# An antibody Fv against a Nocardia winged helix protein

The starting design was an antibody Fv seated across helices and a loop of a winged helix DNA-binding protein from Nocardia.

Target: MHTNLTESQAAVLAVLEPGGILSIDQLARDAQLTTLRTRSAISALRSRGLVAAGAGTRSSRYQITPRGRGAAHTRARVAR

Starting design: VH: QVQLVESGGGVVQPGGSLRLSCAASGFTLSDYYMHWVRQVPGKGLEWVAIISHSTGIGYYADSVQGRFTISRDNSKKTLFLRMNSLRAEDTAVYYCAKGPGGGRYFDYWGQGTLVTVSS VL: DIQMTQSPSTLSASVGDRVTITCRASQGVYDYLAWYQQKPGKAPKLLIYKASSLQSGVPSRFSGSGSGTEFTLTITSLQPEDFATYYCQQSFQLSTFGQGTKVEIK

Backbone model:
């Protein structure tokens, strides 16, 4: 898995890593990004299979995938 | 050797507040996801909260969302759970728990601290 | 929320028996599943992680299998120290425990 993520993408992914299902507004607040940048990051992460729409919801909520946790895990391992 | 020791439990009236502490040793607190798990005496386990090691943001079970806050003080190597608007159903033994770096299963648990919410 | 349902809630068994406990998730959790043993007055003890990986120090008579929504913990030759309550835990979407399975002596 490549970790070729922008800073915005990495921030959003880190917020989602615990497994929460979060809205764009929650993600923007928690990642300290604008709503526009958050939507852009989510779009990119979804296209790479790192994030998916939350199960059982029809709203714009998102959760991390196993591939996404692998990508986030690689960055955390470096930080150790 | 990893060690987790909870404290701060006690008896509190409904609507009251309490802060639990978990003293952590044998690892760098900010490198790991930390959790609170509770258990009503004679009943099953209920996961309560997680704090992200990378963002410091807490996430909660629906049953405690908006009432409980997980936090940490890395310099004091202490995890906290602040509990507000306590209800009788919050009566439980509260454990702090640690998983390995990338895992979210709990290989280390504290001994637990009892919280009783009673009028 | 992902609900975790264990079956049976209670089972009676004799020393030497093969014991099987199942855990069903209300939606897929991949292999993000762990099993714990708990004895009265004690904190839970991790047995199995990632559905099938045996934790260090846990006897090989314990094994886990499954993925997605259906998981099984097996004890191949029940010992006196294995009478306890067992919990499954999903960790894909935050975390949820099953309600527990009490294994009692017959």
């Amino acid at each position: 898995m490549h970790t070729n993520l922008t800073e915005s993408q990495a921030a959003v992914l880190a917020v989602l890593e615990p497994g929460g299902i979060l809205s764009i507004d929650q993600l923007a607040r928690d990642a300290q990004l604008t709503t526009l940048r958050t939507r852009s990051a989510i779009s990119a992460l979804r296209s790479r299979g790192l994030v998916a729409a939350g199960a059982g919801t029809r709203s714009s909520r998102y959760q991390i995938t196993p591939r996404g946790r692998g990508a986030a895990h690689t960055r955390a391992r470096v930080a150790r | 050797q990893v060690q987790l020791v909870e404290s701060g439990g006690g008896v509190v009236q409904p609507g009251g507040s309490l802060r639990l502490s978990c003293a952590a040793s044998g690892f760098t607190l900010s490198d790991y996801y930390m959790h609170w798990v509770r258990q009503v005496p004679g009943k099953g386990l209920e996961w309560v909260a997680i704090i992200s090691h990378s963002t410091g943001i807490g996430y909660y079970a629906d049953s405690v969302q908006g009432r409980f806050t997980i936090s940490r003080d890395n310099s004091k190597k202490t995890l906290f759970l602040r509990m507000n608007s306590l209800r009788a159903e919050d009566t439980a033994v509260y454990y702090c728990a640690k998983g390995p770096g990338g895992g979210r299963y709990f290989d280390y648990w504290g001994q637990g601290t009892l919280v009783t919410v009673s009028s | 929320d992902i609900q975790m349902t264990q079956s049976p809630s209670t089972l009676s068994a004799s020393v030497g028996d093969r014991v099987t406990i199942t855990c069903r998730a209300s939606q897929g959790v991949y292999d993000y599943l762990a099993w714990y043993q708990q004895k009265p007055g004690k904190a839970p003890k991790l047995l199995i992680y990632k559905a099938s990986s045996l934790q260090s120090g846990v006897p090989s008579r314990f094994s886990g299998s499954g993925s997605g929504t259906e998981f099984t913990l097996t004890i191949t030759s029940l010992q006196p120290e294995d009478f306890a309550t067992y919990y499954c835990q999903q960790s894909f979407q935050l975390s949820t425990f099953g309600q527990g399975t009490k294994v009692e002596i017959k």

Binder residues are marked HC (heavy chain) or LC (light chain) and numbered sequentially along each chain; unmarked residues belong to the target. All structures and outcomes were computed, and none was confirmed by experiment.

HC Ile50, HC Tyr59 and LC Leu94 gathered around the target's Pro18, while HC Tyr33 and HC Arg104 hydrogen-bonded to Glu17. LC Tyr30, LC Tyr32 and LC Phe92 covered Pro66, and the CDR-L3 backbone hydrogen-bonded to Arg69.

## Around Ala14 and Pro66

The first design changed HC Ser54, which grazed Ala14 from CDR-H2, to Thr. Following this substitution, the target was predicted to be bound about as well as by the starting design, which remained the running best. Despite its extra methyl group, threonine also only brushed Ala14.

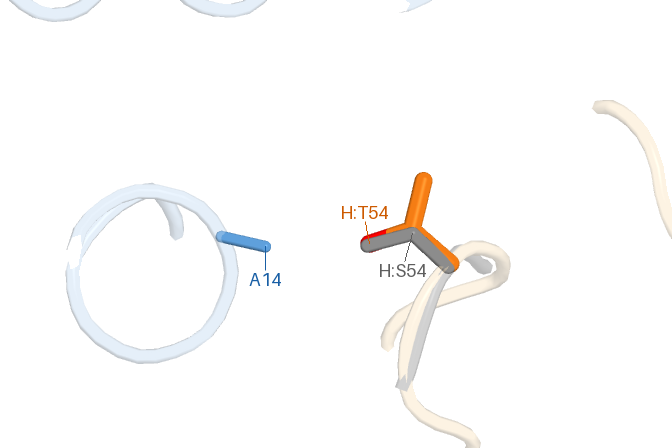
HC Ser54 to Thr beside Ala14, with the old side chain gray, the new one orange and the target blue. In every panel, a dashed line is a polar contact in that particular model; the text counts only contacts that most of the models share.

LC Tyr30, resting on Pro66 from CDR-L1, became Lys. With this substitution, the modelled complex seemed more loosely bound. No reliable pose emerged, but a flexible, charged chain may be a poor replacement for an aromatic face against proline.

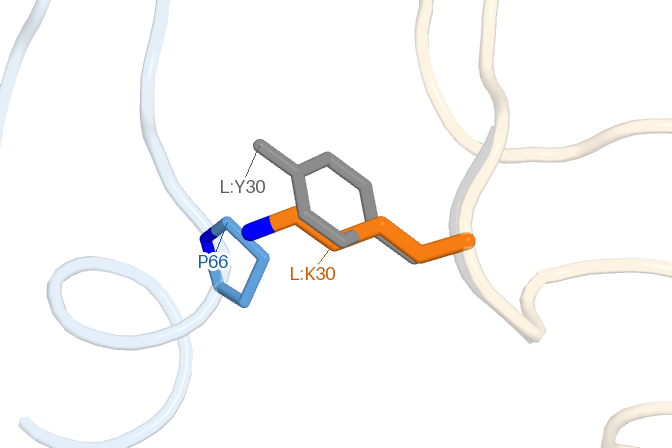
LC Tyr30 to Lys near Pro66, overlaid on the earlier pose.

## The Pro18 loop and its surroundings

HC Ser54 to Gly, beside Ala14, was paired with LC Leu94 to Thr. That CDR-L3 leucine lay against Pro18, Gly19 and Gly20, sharing a backbone hydrogen bond with Gly19. The binder bearing both was predicted to stick worse than the running best. Its placement was uncertain; reduced loop coverage or a more flexible CDR-H2 could have been responsible.

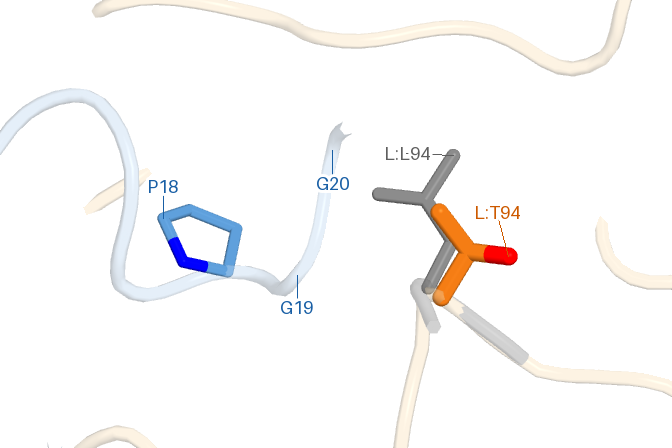
LC Leu94 to Thr near Pro18, Gly19 and Gly20, overlaid on the earlier pose.

Next, LC Leu94 on that loop became Phe, and HC Gly101, which grazed His73 from CDR-H3, became Glu. Following these substitutions, the target was expected to be bound far better, and both were carried forward. The glutamate formed a salt bridge with Arg77, while the phenylalanine covered the loop without the Gly19 hydrogen bond. HC Tyr33 reached Pro18, HC Tyr59 switched its hydrogen bond from the Val15 backbone to Asp30, and HC Thr55 left Ala14. Charge pairing and a broad ring over the glycines may both have helped.

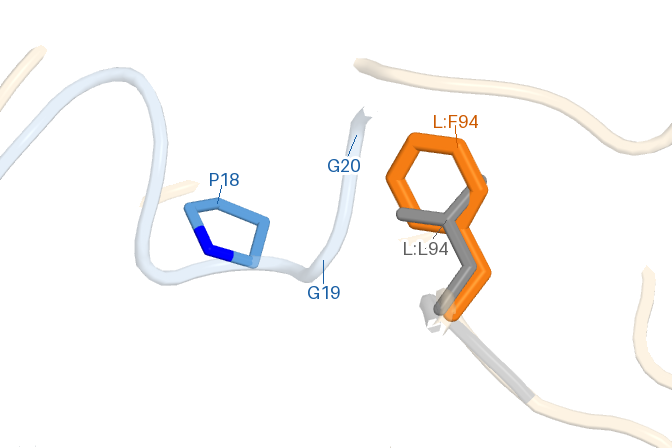
LC Leu94 to Phe against Pro18, Gly19 and Gly20.

HC Tyr59, which touched Pro18 and bonded to Asp30, became Thr. Alongside it, HC Arg104, which contacted Glu17 and Pro18 near Arg69, became Gly. With this pair, the computed complex seemed far more loosely bound. There was no dependable pose, though removing two large side chains plausibly hollowed out the interface.

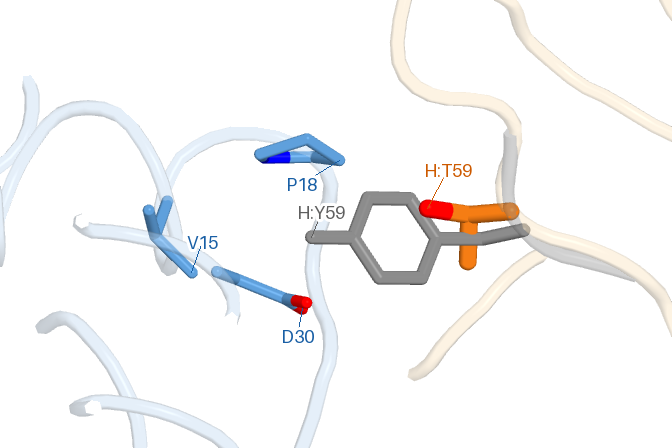
HC Tyr59 to Thr near Val15, Pro18 and Asp30, overlaid on the earlier pose.

## The tyrosines and CDR-H3

HC Ser54 to Asp, beside Ala14, came with LC Tyr30 to Gln, on Pro66. The binder bearing them was predicted to stick far worse than the running best. It could not be placed with confidence, so either the lost ring or the added charge near Glu17 might have mattered.

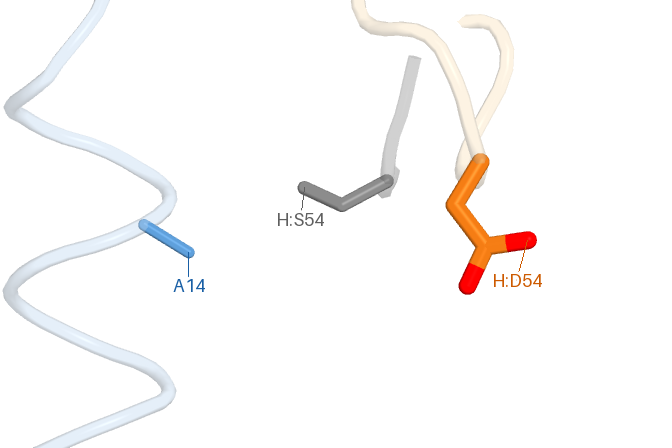
HC Ser54 to Asp near Ala14, overlaid on the earlier pose.

HC Gly102, lightly touching His73, became Val, while LC Tyr32, lying on Pro66 and Arg69, became Ile. Following these changes, predicted binding was far weaker. Valine settled against His73 and LC Phe94 gained a backbone hydrogen bond to Gly19, but isoleucine scarcely reached Pro66 or Arg69. Lost aromatic packing may have outweighed the gains, although valine could also have strained CDR-H3.

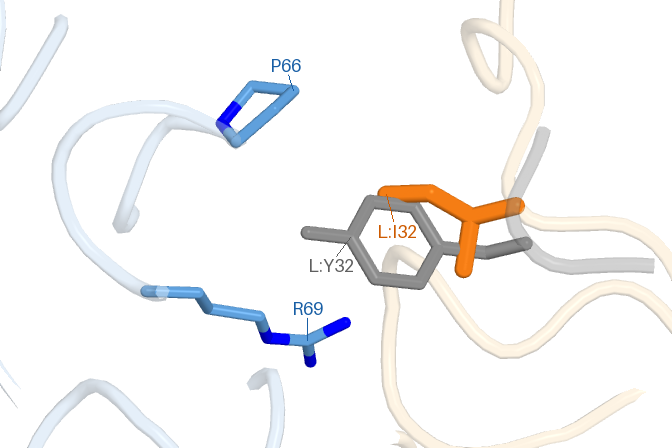
LC Tyr32 to Ile beside Pro66 and Arg69.

HC Tyr59 to Phe, at Pro18 and Asp30, was combined with LC Ser91 to Asn, where the backbone bonded to Arg69. With both, the modelled complex seemed more loosely bound. The Arg69 bond persisted, phenylalanine touched Pro18 and Leu22, and HC Thr55 returned to Ala14. The missing hydroxyl bond to Asp30 was a plausible cause, though not separable from the asparagine's effect.

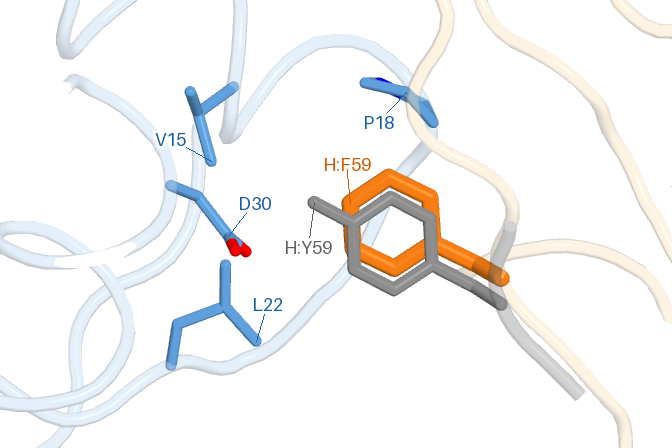
HC Tyr59 to Phe among Val15, Pro18, Leu22 and Asp30.

LC Tyr32, on Pro66 and Arg69, was then changed to Trp. The binder bearing tryptophan was expected to stick far worse than the running best. Both local contacts survived, but HC Glu101 lost its salt bridge to Arg77, suggesting that the larger ring shifted how the Fv sat.

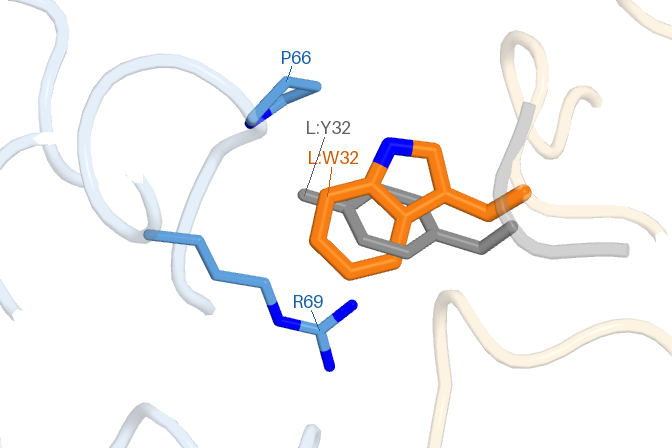
LC Tyr32 to Trp beside Pro66 and Arg69.

HC Glu101, the partner of Arg77, became Asp. Following this substitution, the target was predicted to be bound about as well as by the running best, which kept glutamate. Aspartate preserved the salt bridge and leaned on His73, so side-chain length apparently mattered little.

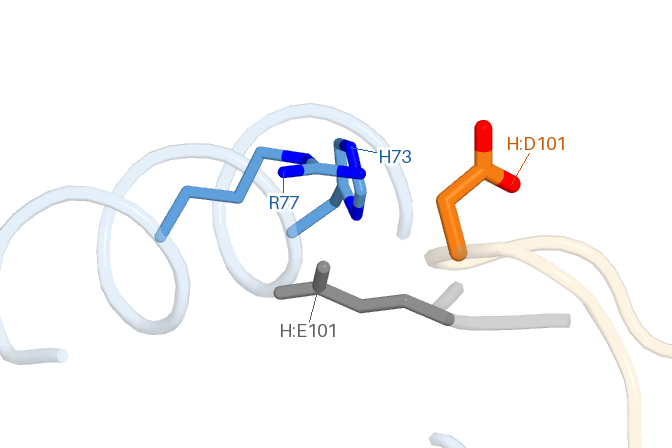
HC Glu101 to Asp beside His73 and Arg77.

HC Tyr33 in CDR-H1, which hydrogen-bonded to Glu17 and lay against it and Pro18, became Phe. With this substitution, the computed complex seemed more tightly bound, and the design became the running best. The ring kept its packing without the hydrogen bond, HC Asp31 and HC Glu101 reached Arg80, and HC Thr55 met Ala14. Perhaps the hydroxyl's bond had not repaid the cost of shedding water, or its removal let the heavy chain settle.

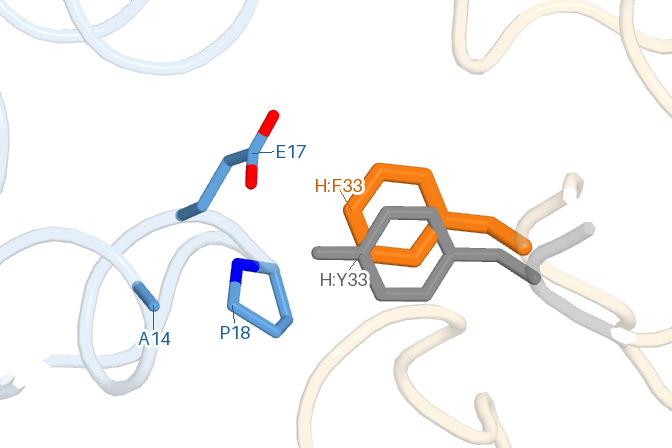
HC Tyr33 to Phe near Ala14, Glu17 and Pro18.

LC Tyr30, still on Pro66, became Glu. The binder bearing it was predicted to stick worse than the running best. Glutamate only skimmed Pro66, both Arg80 contacts disappeared, and HC Arg104 stopped packing against Glu17, although HC Thr55 gained Val15. As with lysine and glutamine, a polar chain seemed a poor substitute for the ring.

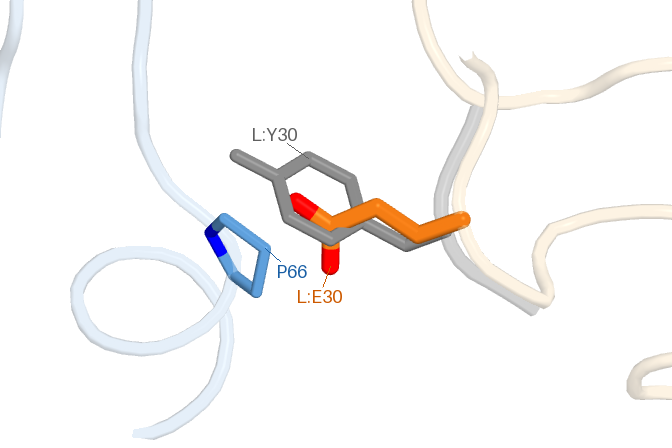
LC Tyr30 to Glu beside Pro66.

## CDR-H2 and the third CDRs

HC Ser54 to Thr, at the edge of Ala14, recurred on the updated background. Following it, predicted binding was about the same, and serine stayed. Threonine made only glancing contact with Ala14 and Glu17, while HC Thr55 picked up Val15.

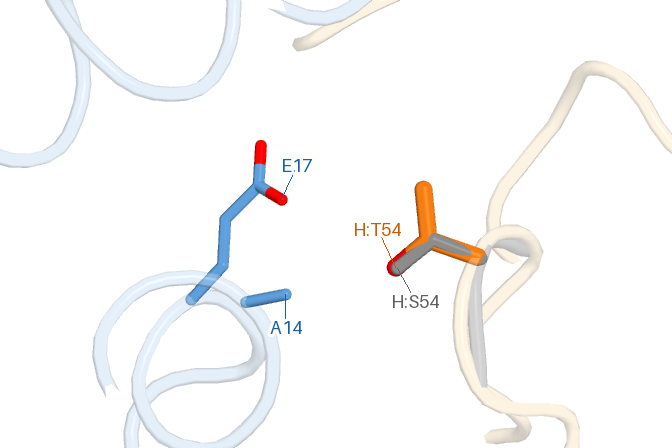
HC Ser54 to Thr near Ala14 and Glu17.

HC Tyr59, on Pro18 and Asp30, became Leu, and LC Phe94, covering Pro18 through Gly20, became Val. With these substitutions, the modelled complex seemed far more loosely bound. No trustworthy pose resulted; smaller aliphatic groups may have left the loop poorly enclosed.

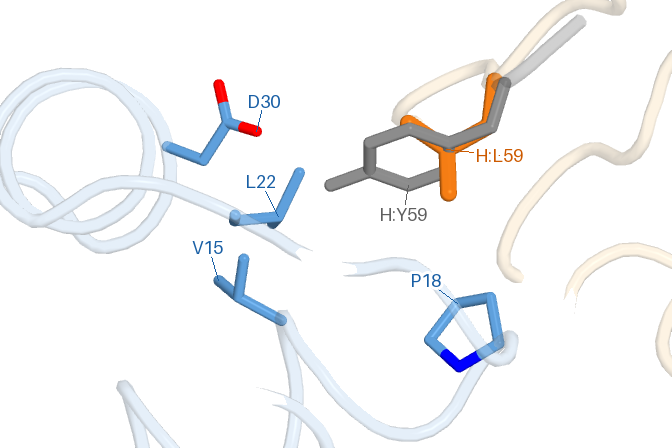
HC Tyr59 to Leu near Val15, Pro18, Leu22 and Asp30, overlaid on the earlier pose.

HC Ile50, against Pro18, became Thr, and HC Ser54, beside Ala14, became Ala. The binder bearing both was expected to stick far worse than the running best. Threonine made no lasting contact, and alanine merely brushed Ala14 and Arg80. HC Tyr59 traded Asp30 for the Val15 backbone, LC Phe94 gained a backbone bond to Pro18, and HC Asp31 and HC Glu101 left Arg80. Lost hydrophobic support for Pro18 was a likely contributor, though it was not tested alone.

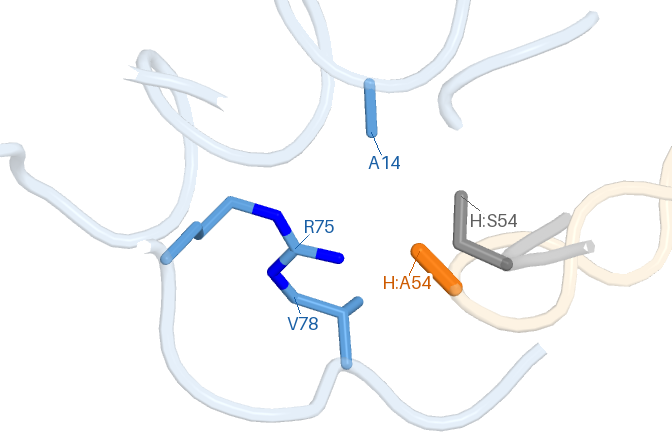
HC Ser54 to Ala with Ala14, Arg75 and Val78.

HC Ser54 to Thr, beside Ala14, was joined by HC Arg104 to Leu. The arginine made a salt bridge with Glu17 and bonded to its backbone, but also lay against the positively charged Arg69. Following both substitutions, the target was predicted to be bound better than by the running best, and both were kept. Leucine rested on Arg69, threonine on Ala14 and HC Thr55 on Val15, while HC Glu101 left Arg80. Because the threonine alone had been neutral, leucine probably drove the gain, perhaps by relieving charge repulsion while preserving packing.

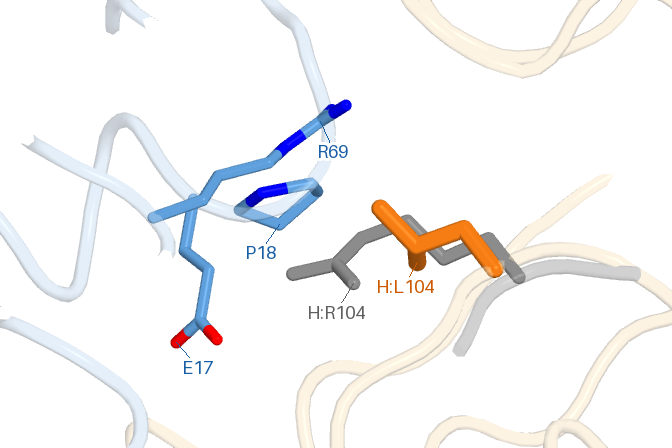
HC Arg104 to Leu near Glu17, Pro18 and Arg69.

## The whole interface

This last design was the best overall, with a confidently modelled interface and far better predicted binding than the start. It carried HC Tyr33 to Phe, HC Ser54 to Thr, HC Gly101 to Glu, HC Arg104 to Leu and LC Leu94 to Phe.

Final design: VH: QVQLVESGGGVVQPGGSLRLSCAASGFTLSDYFMHWVRQVPGKGLEWVAIISHTTGIGYYADSVQGRFTISRDNSKKTLFLRMNSLRAEDTAVYYCAKGPEGGLYFDYWGQGTLVTVSS VL: DIQMTQSPSTLSASVGDRVTITCRASQGVYDYLAWYQQKPGKAPKLLIYKASSLQSGVPSRFSGSGSGTEFTLTITSLQPEDFATYYCQQSFQFSTFGQGTKVEIK

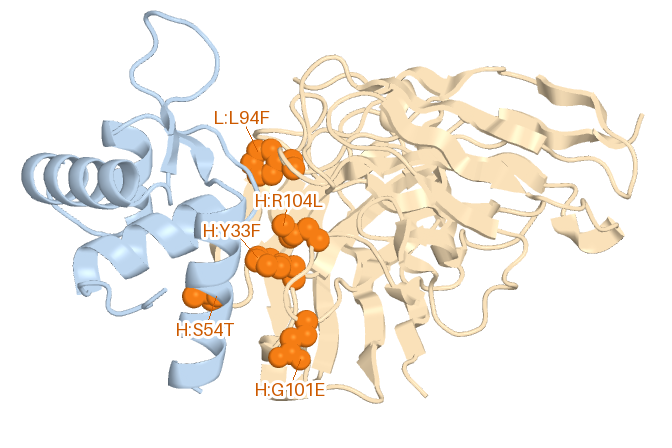
The final complex, with the target pale blue, the binder pale orange and the substituted side chains as orange spheres.

The predictions favored enclosing the Pro18 loop with large hydrophobic groups: isoleucine at HC 50, phenylalanine at LC 94 and tyrosine at HC 59, whose hydroxyl also reached Asp30. They favored tyrosines at LC 30 and LC 32 over Pro66, phenylalanine at HC 33 against Glu17, and uncharged leucine at HC 104 beside Arg69, which the CDR-L3 backbone held. Either acid suited HC 101, although in the final model it lay on His73 without the Arg77 salt bridge, while HC Asp31 paired with Arg80. HC 54 accepted serine or threonine.

The predictions argued against flexible polar residues at LC 30, tryptophan at LC 32 and probably a positive charge next to Arg69. On the evidence of paired substitutions, they also discouraged shrinking LC Tyr32 or the side chains around Pro18.